# Editing a minibinder against an anti-sigma factor antagonist

The target is an anti-sigma factor antagonist from the Terrabacteria group, or possibly one domain of it.

Target sequence: MQFESKEIGEDLIEVSLTGRLDIQGAAEIDMPFTSVAATKRAGVLVDMSGVDFIASIGIRTLLSAAKALAGRGGKMVLHKPTDLVRSVLVTSGIDNMVPIIDDREAAVAALADSMS

Starting binder: SPRARFPFGLSPEARRLAELFIEFLGADNEDAIRLEEEYYELLEEMGISPEVERAIMIAFRRALIVAFREGPEEGARRAREKFREIFQ

The predicted pose of the binder on its target:
Amino acid sequence: MQFESKEIGEDLIEVSLTGRLDIQGAAEIDMPFTSVAATKRAGVLVDMSGVDFIASIGIRTLLSAAKALAGRGGKMVLHKPTDLVRSVLVTSGIDNMVPIIDDREAAVAALADSMS
Amino acid sequence: SPRARFPFGLSPEARRLAELFIEFLGADNEDAIRLEEEYYELLEEMGISPEVERAIMIAFRRALIVAFREGPEEGARRAREKFREIFQ
Repeated sequence: MQFESKEIGEDLIEVSLTGRLDIQGAAEIDMPFTSVAATKRAGVLVDMSGVDFIASIGIRTLLSAAKALAGRGGKMVLHKPTDLVRSVLVTSGIDNMVPIIDDREAAVAALADSMS
Repeated sequence: SPRARFPFGLSPEARRLAELFIEFLGADNEDAIRLEEEYYELLEEMGISPEVERAIMIAFRRALIVAFREGPEEGARRAREKFREIFQ
């Protein structure tokens, strides 16, 4: 599992995930994701287009990061999951807590609006 | 009553599976990883059909969302309801 992050605006961060969000993948990204989500107020766009599998521990990782962000006045949006991963995410109901937005401009706008 | 919430003949393995899941809802990340490993090991030992396993995983993931929104006790309550439905 690869984790990359970059700033895409004032207090806006893009996280790019590539690989499997299984037991090992979640363990590998736990520290860097916590560093992005739990150290400052930020809007975080999570690019899921490179994620080809997600287990329950992976959903928990996303929820924990989203909750940490919300606790600091930030927000998380999930961006462009594959059809397979999207089905798991929607079936779980995570979209009741963390929006899934495929249009990049709409996703960035949603994050920017929540930060103002 | 406790016995009315679980059908007669619910195996010790099915009860343990429910307990692992409930514990997972409230665990920290390190414990959650260990509990998920135990969960998959138990599923393999039980030999549950892919259809039943999928129903369990859907229920598990939905209860996890509730636990994060409303607290681990509400997540656990939701999980027990679904587990009872699946194993009846």

All structures and binding effects here are predicted by computer, not measured in a laboratory.

## Design 1: I65F

Q: True or false: I65F strengthens predicted binding over the starting binder, our first reference.

A: False; predicted binding weakens. The binder's Ile65, in helix 3, nestles against target Leu63, Gly93, Ile94 and Met97. With phenylalanine, the complex cannot be modelled reliably. The ring may be too bulky for this greasy patch.

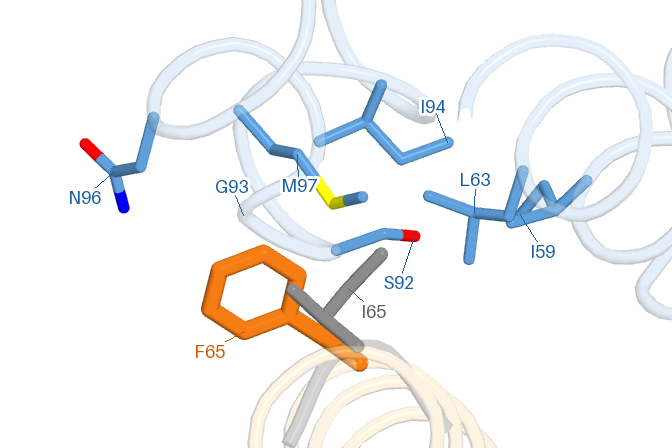
I65F near target Leu63, Ile94 and Met97, with the old side chain gray, the new one orange and target residues blue. Throughout, dashed lines are the polar contacts of just the one model drawn; the text follows the consensus of the predictions, so the two can differ.

## Design 2: I33R

Q: How is predicted binding affected by I33R?

A: Positively, and this becomes the reference. In binder helix 2, both isoleucine and arginine touch target Ala27 and Ile57, so the contacts leave the gain unexplained. A positive charge near target Asp30 may help.

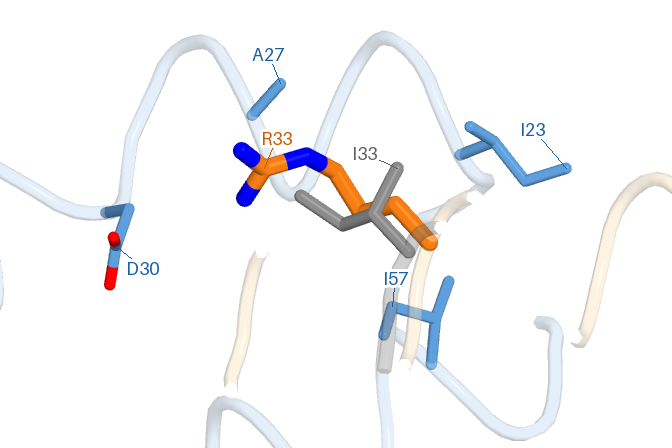
I33R beside target Ala27, Asp30 and Ile57.

## Design 3: E36K

Q: What impact does E36K have on computed binding strength?

A: It falls sharply. The binder's Glu36, in helix 2, lies against target Ile23, Ser56 and Ile57 and hydrogen-bonds to the backbone of the last two. The lysine variant has no trustworthy placement. Backbone NH groups at the start of this target helix probably favor a hydrogen-bond acceptor over a positive charge.

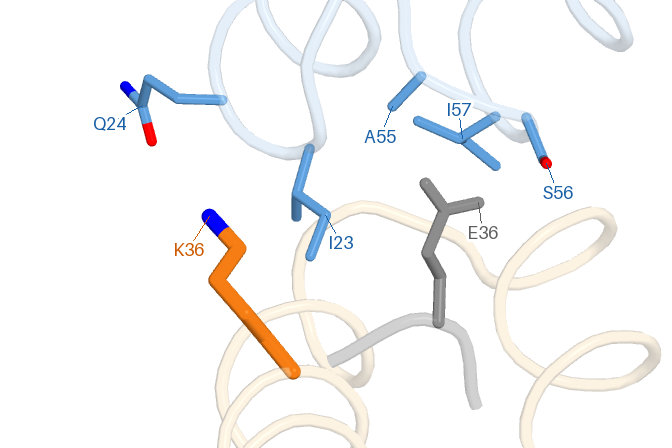
E36K, overlaid on the earlier pose, near target Ile23, Ser56 and Ile57.

## Design 4: R61N

Q: Does R61N leave predicted binding better or worse than the reference?

A: Better, so the edit is kept. Binder Arg61, in helix 3, hydrogen-bonds to target Ser56 and touches Ile59, Val88 and Ser92. Asparagine gives up Val88 but bonds to both serines, suggesting that a short amide fits neatly between them.

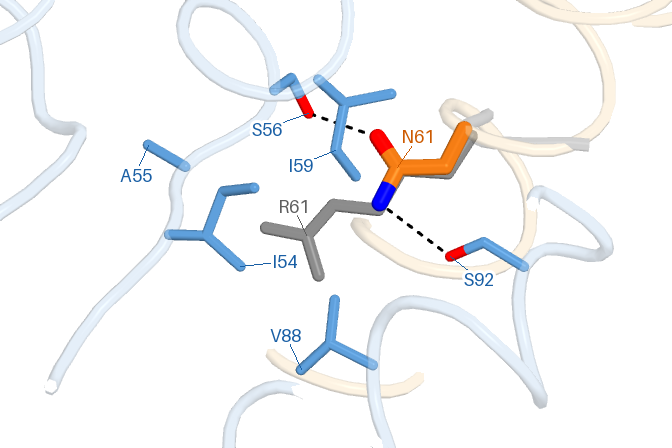
R61N among target Ser56, Ile59, Val88 and Ser92.

## Design 5: L64N

Q: Should the L64N variant be expected to bind worse than the reference?

A: Yes, far worse. Leu64, in binder helix 3, rests on target Ile59, Arg60 and Leu63, whereas asparagine only grazes the area. The likely cost is lost hydrophobic packing.

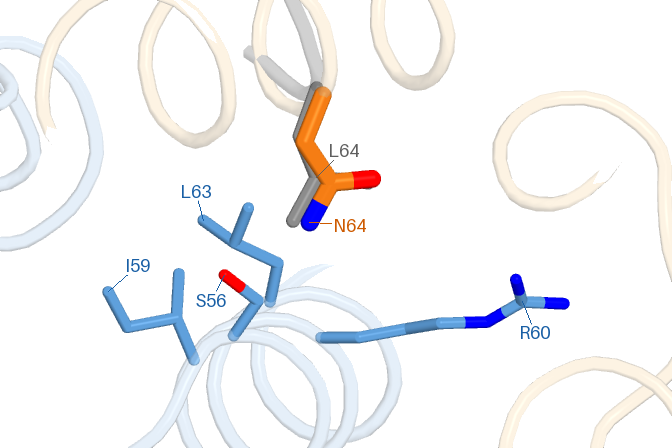
L64N facing target Ile59, Arg60 and Leu63.

## Design 6: N61Y

Q: True or false: N61Y strengthens predicted binding.

A: False; it is predicted to weaken. Tyrosine reaches more of the target, including Ala55 and Val88, but forfeits the hydrogen bonds to Ser56 and Ser92. Well-placed polar groups seem to matter more here than size.

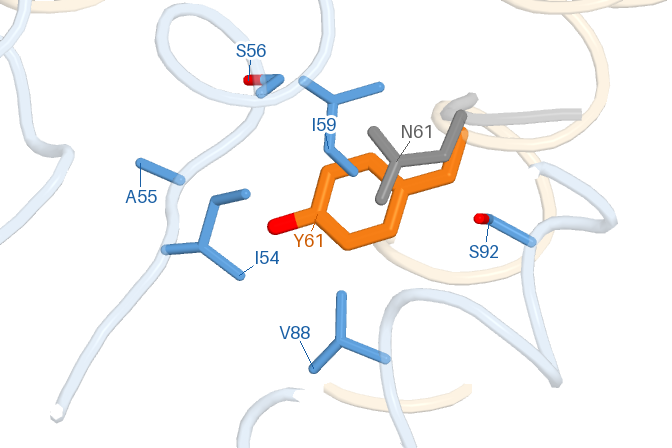
N61Y near target Ala55, Ser56, Val88 and Ser92.

## Design 7: L64H

Q: How does L64H affect modelled binding?

A: Very negatively. Histidine keeps the contact with target Arg60 but loses Ile59 and Leu63. Like asparagine, it is probably too polar to replace leucine.

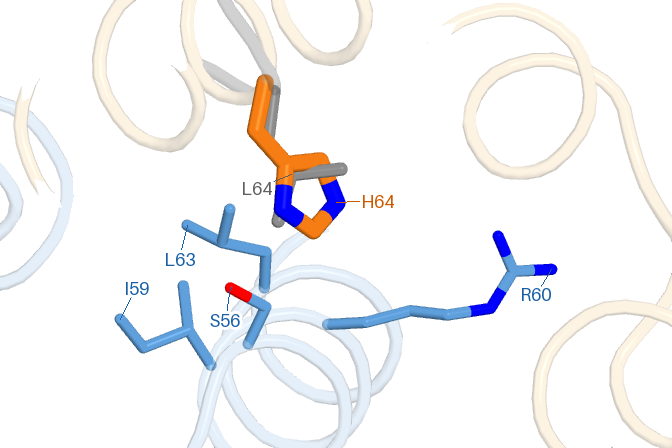
L64H beside target Ile59, Arg60 and Leu63.

## Design 8: A27W, R33Y, E36G and I58Q

Q: What do A27W, R33Y, E36G and I58Q together do to predicted binding strength?

A: It drops steeply. Trp27, in a binder loop, touches target Leu63 and Ser64 but loses alanine's backbone bond to Arg60. Tyr33 replaces a salt bridge to target Asp30, seen in the current reference, with a hydrogen bond. Gly36 sheds nearly all the glutamate's contacts, and Gln58, in helix 3, leaves target Thr91. No single edit can be blamed.

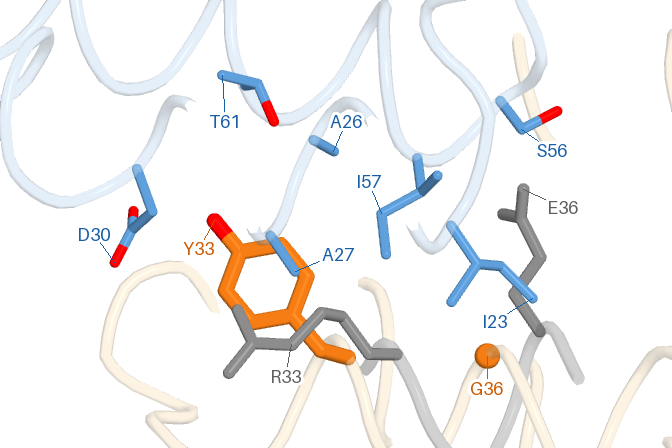
R33Y and E36G near target Ile23, Asp30, Ser56 and Ile57.

## Design 9: F24H, E36M, I58Q and F68E

Q: Do F24H, E36M, I58Q and F68E leave computed binding better or worse?

A: Worse. His24, in binder helix 1, loses phenylalanine's packing against target Ser56, Ile57 and Arg60. Met36 touches only target Ile57, with no hydrogen bond, while Gln58 stays on Thr91. Glu68, in helix 3, gains a salt bridge to target Lys67 and contact with Met97, but loses Arg60 and Ser64. Removing two aromatic rings may hurt, though the edits cannot be separated.

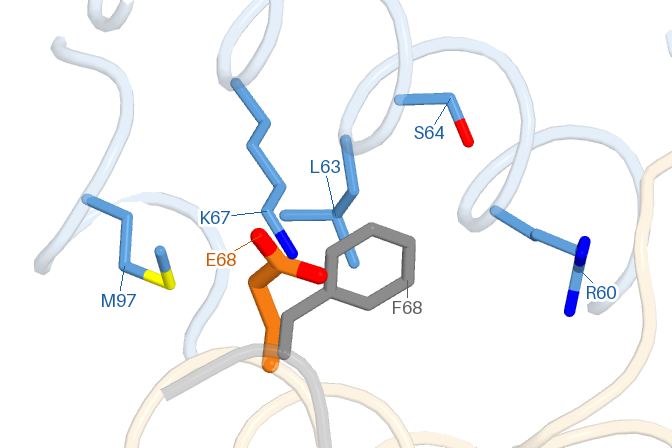
F68E among target Arg60, Leu63, Lys67 and Met97.

## Design 10: D28Q

Q: Would the D28Q variant be expected to bind worse than the reference?

A: Yes, worse. Either residue in this binder loop merely brushes target Arg60. However, neighboring Asn29 loses its hydrogen bonds to target Asp30 and Arg60, so aspartate may help shape the loop or attract the arginine.

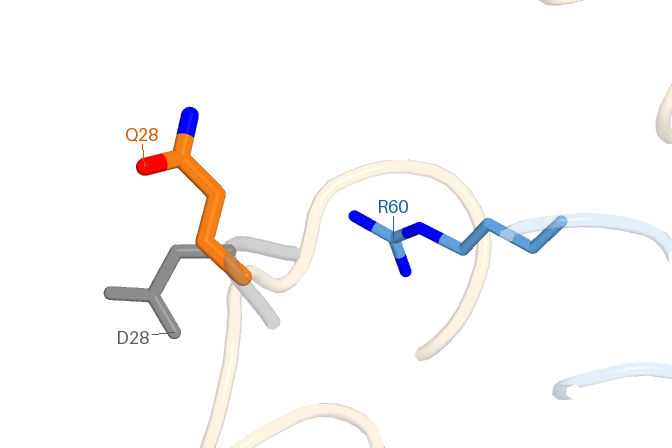
D28Q near target Arg60.

## Design 11: E36Y

Q: True or false: E36Y strengthens predicted binding.

A: True, predicted binding improves, making this the reference. Tyrosine touches the same target residues, Ile23, Ser56 and Ile57, though glutamate's bond to the Ile57 backbone is gone in this model. A ring may cover the two isoleucines better, without the cost of burying a charge.

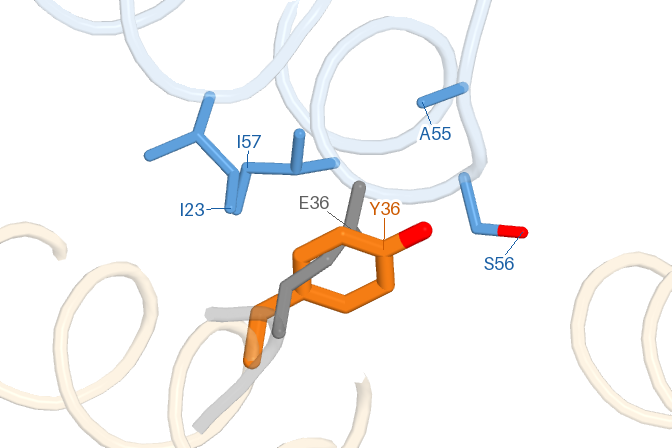
E36Y against target Ile23, Ser56 and Ile57.

## Design 12: I58A

Q: How is predicted binding affected by I58A?

A: Negatively, by a wide margin. Binder Ile58 leans on target Thr91, whereas alanine makes no lasting contact. Binder Asn61 and Arg62 also lose interactions with target Ser92, so a longer side chain may brace this edge of the interface.

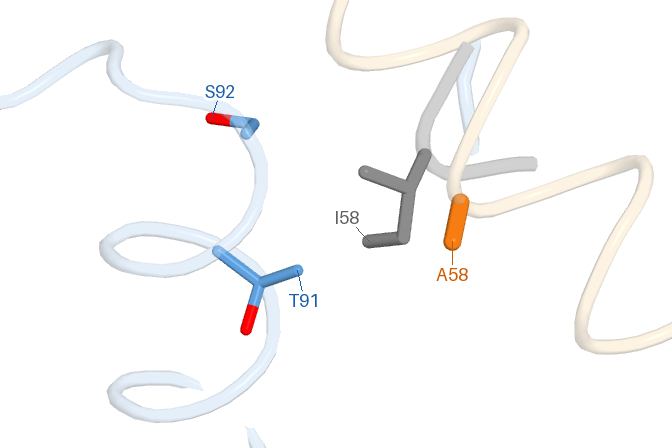
I58A beside target Thr91 and Ser92.

## Design 13: Y40F, I65V, R69M and K82E

Q: What is the combined impact of Y40F, I65V, R69M and K82E on modelled binding strength?

A: It increases, and all four edits enter the reference. Val65 keeps target Gly93 and Ile94 and trades Met97 for Leu63. Met69, in binder helix 3, gives up arginine's bond to the target's Asn96 backbone and lies against Asn96 and Met97. Binder positions 40 and 82 stay clear of the target before and after. A snugger hydrophobic fit is plausible, but no edit can take individual credit.

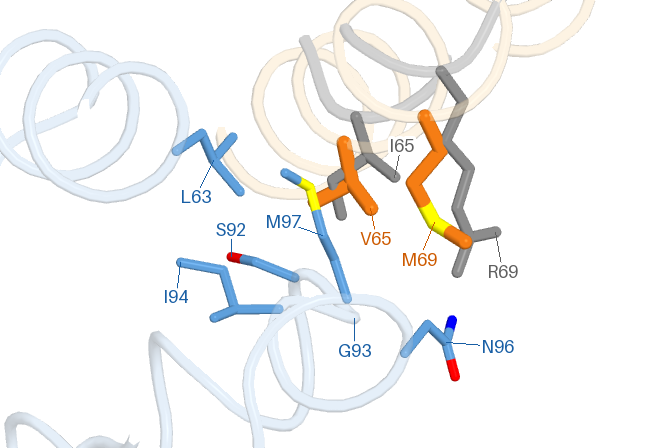
I65V and R69M near target Leu63, Ile94, Asn96 and Met97.

## Design 14: V65L

Q: Does V65L make predicted binding better or worse?

A: Worse. Leucine keeps valine's contacts and adds target Met97, but binder Met69 loses target Asn96. Together with the phenylalanine result, this suggests a site favoring compact, beta-branched residues.

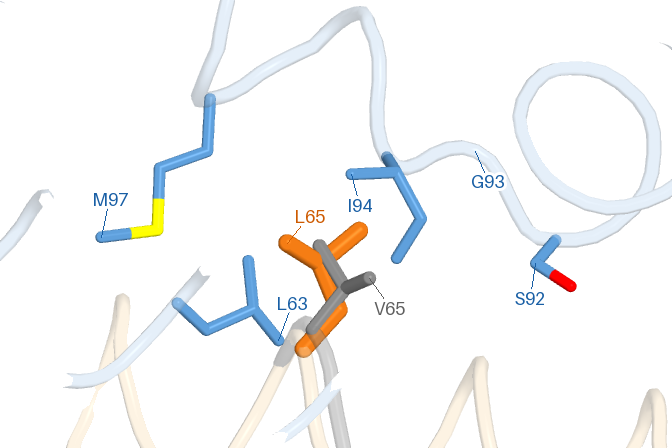
V65L among target Leu63, Gly93, Ile94 and Met97.

## Design 15: I58Q

Q: Should the I58Q variant be expected to bind worse than the reference?

A: No, about the same, and the reference keeps isoleucine. Glutamine still touches target Thr91, as alanine does not. Reach may therefore matter more here than hydrophobicity.

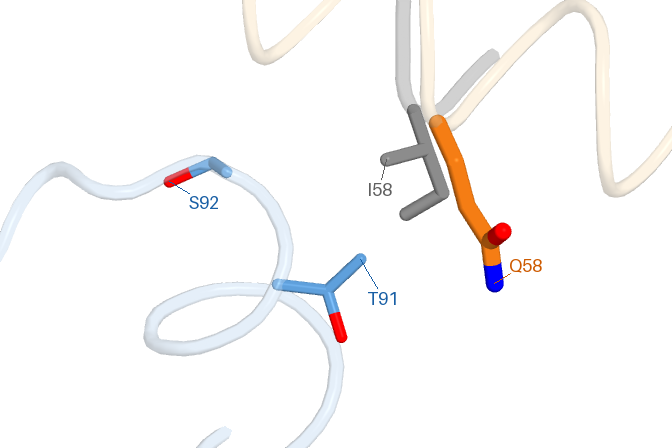
I58Q next to target Thr91 and Ser92.

## Design 16: A27G, N61R, L64M and M69Y

Q: True or false: A27G, N61R, L64M and M69Y together strengthen predicted binding.

A: False; it is predicted to be much weaker. Gly27 retains the backbone bond to target Arg60. Met64 reaches target Ile59, Arg60 and Leu63, whereas leucine now touches only Ser56. Arg61 loses the hydrogen bond to target Ser92, and Tyr69 loses Asn96. Undoing the helpful R61N edit probably contributes, without necessarily explaining the whole drop.

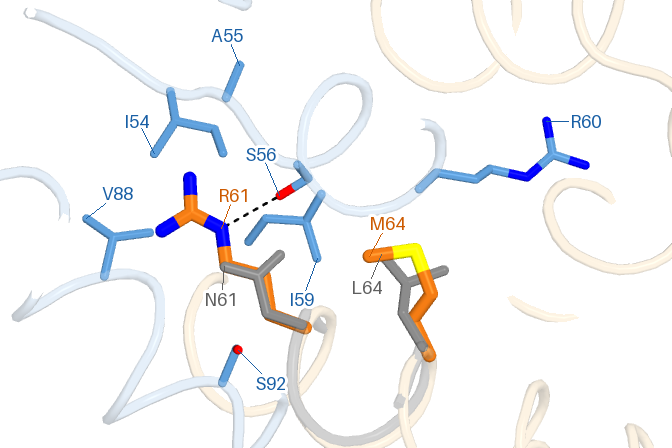
N61R and L64M near target Ser56, Ile59, Arg60 and Ser92.

## Design 17: L25I, Y36K, F68L and M69S

Q: How do L25I, Y36K, F68L and M69S affect computed binding?

A: Very negatively. Ile25, like leucine, only skims target Arg60. Lys36 keeps just target Ile23, losing the bonds that tyrosine makes in this reference to the Ser56 and Ile57 backbone. Leu68 retains only target Leu63 and a backbone bond to Lys67, and Ser69 hardly reaches Met97. Lysine at 36 is already suspect, but the smaller side chains may also cost packing.

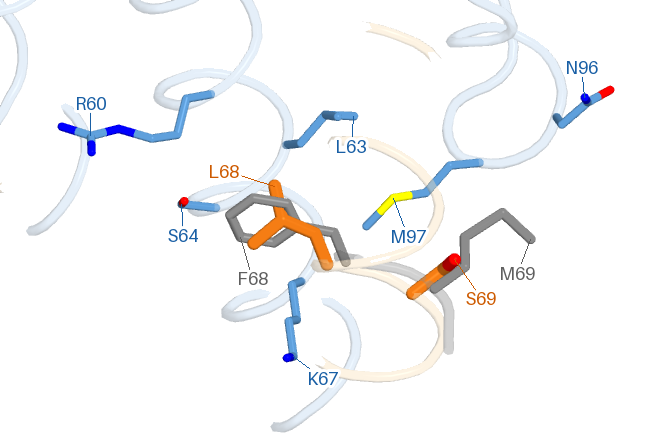
F68L and M69S near target Leu63, Lys67, Asn96 and Met97.

## Design 18: N29K

Q: What impact does N29K have on predicted binding strength?

A: It decreases. In binder helix 2, asparagine has only glancing contacts, while lysine forms a salt bridge with target Asp30. Elsewhere, binder Tyr36 loses its bond to the target's Ser56 backbone and Val65 leaves target Leu63. A peripheral charge pair may not repay those losses.

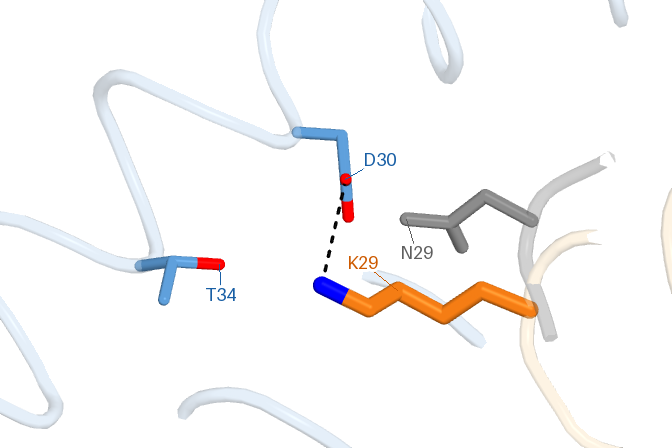
N29K near target Asp30 and Thr34, with the old binder overlaid on the new pose.

## What this target wants from a binder

The best is design 13, carrying I33R, E36Y, Y40F, R61N, I65V, R69M and K82E. It is predicted to bind far better than the start, with a confidently modelled interface.

Final binder: SPRARFPFGLSPEARRLAELFIEFLGADNEDARRLYEEYFELLEEMGISPEVERAIMIAFNRALVVAFMEGPEEGARRAREEFREIFQ

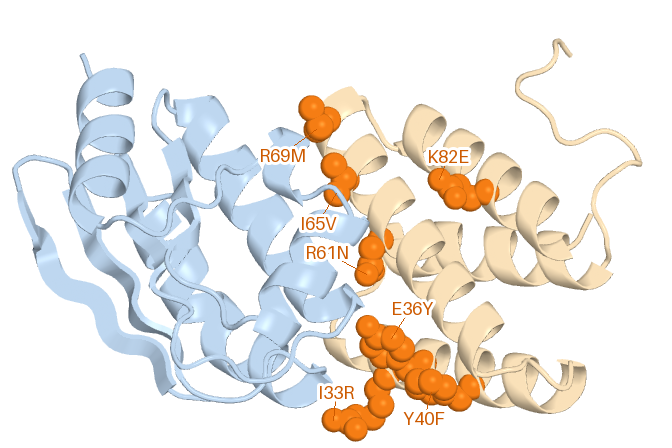
The final complex, with the target pale blue, the binder pale orange and side chains that differ from the start as orange spheres.

Along binder helix 3, the predictions favor a side chain at 58 long enough to reach target Thr91, a short amide at 61 between target Ser56 and Ser92, leucine at 64, and a compact hydrophobic residue at 65 against target Leu63, Gly93 and Ile94. In helix 2, they favor arginine at 33 and tyrosine at 36, which covers target Ile23 and Ile57.

The binder's Phe24 and Phe68 flank target Arg60, and its Met69 lies on target Met97. All three look useful, though they are changed only alongside other edits.

The predictions disfavor lysine at binder positions 29 and 36, glutamine in place of Asp28, alanine at 58, bulky residues at 61, polar ones at 64, and leucine or phenylalanine at 65. Extra contacts or a new salt bridge do not by themselves improve predicted binding.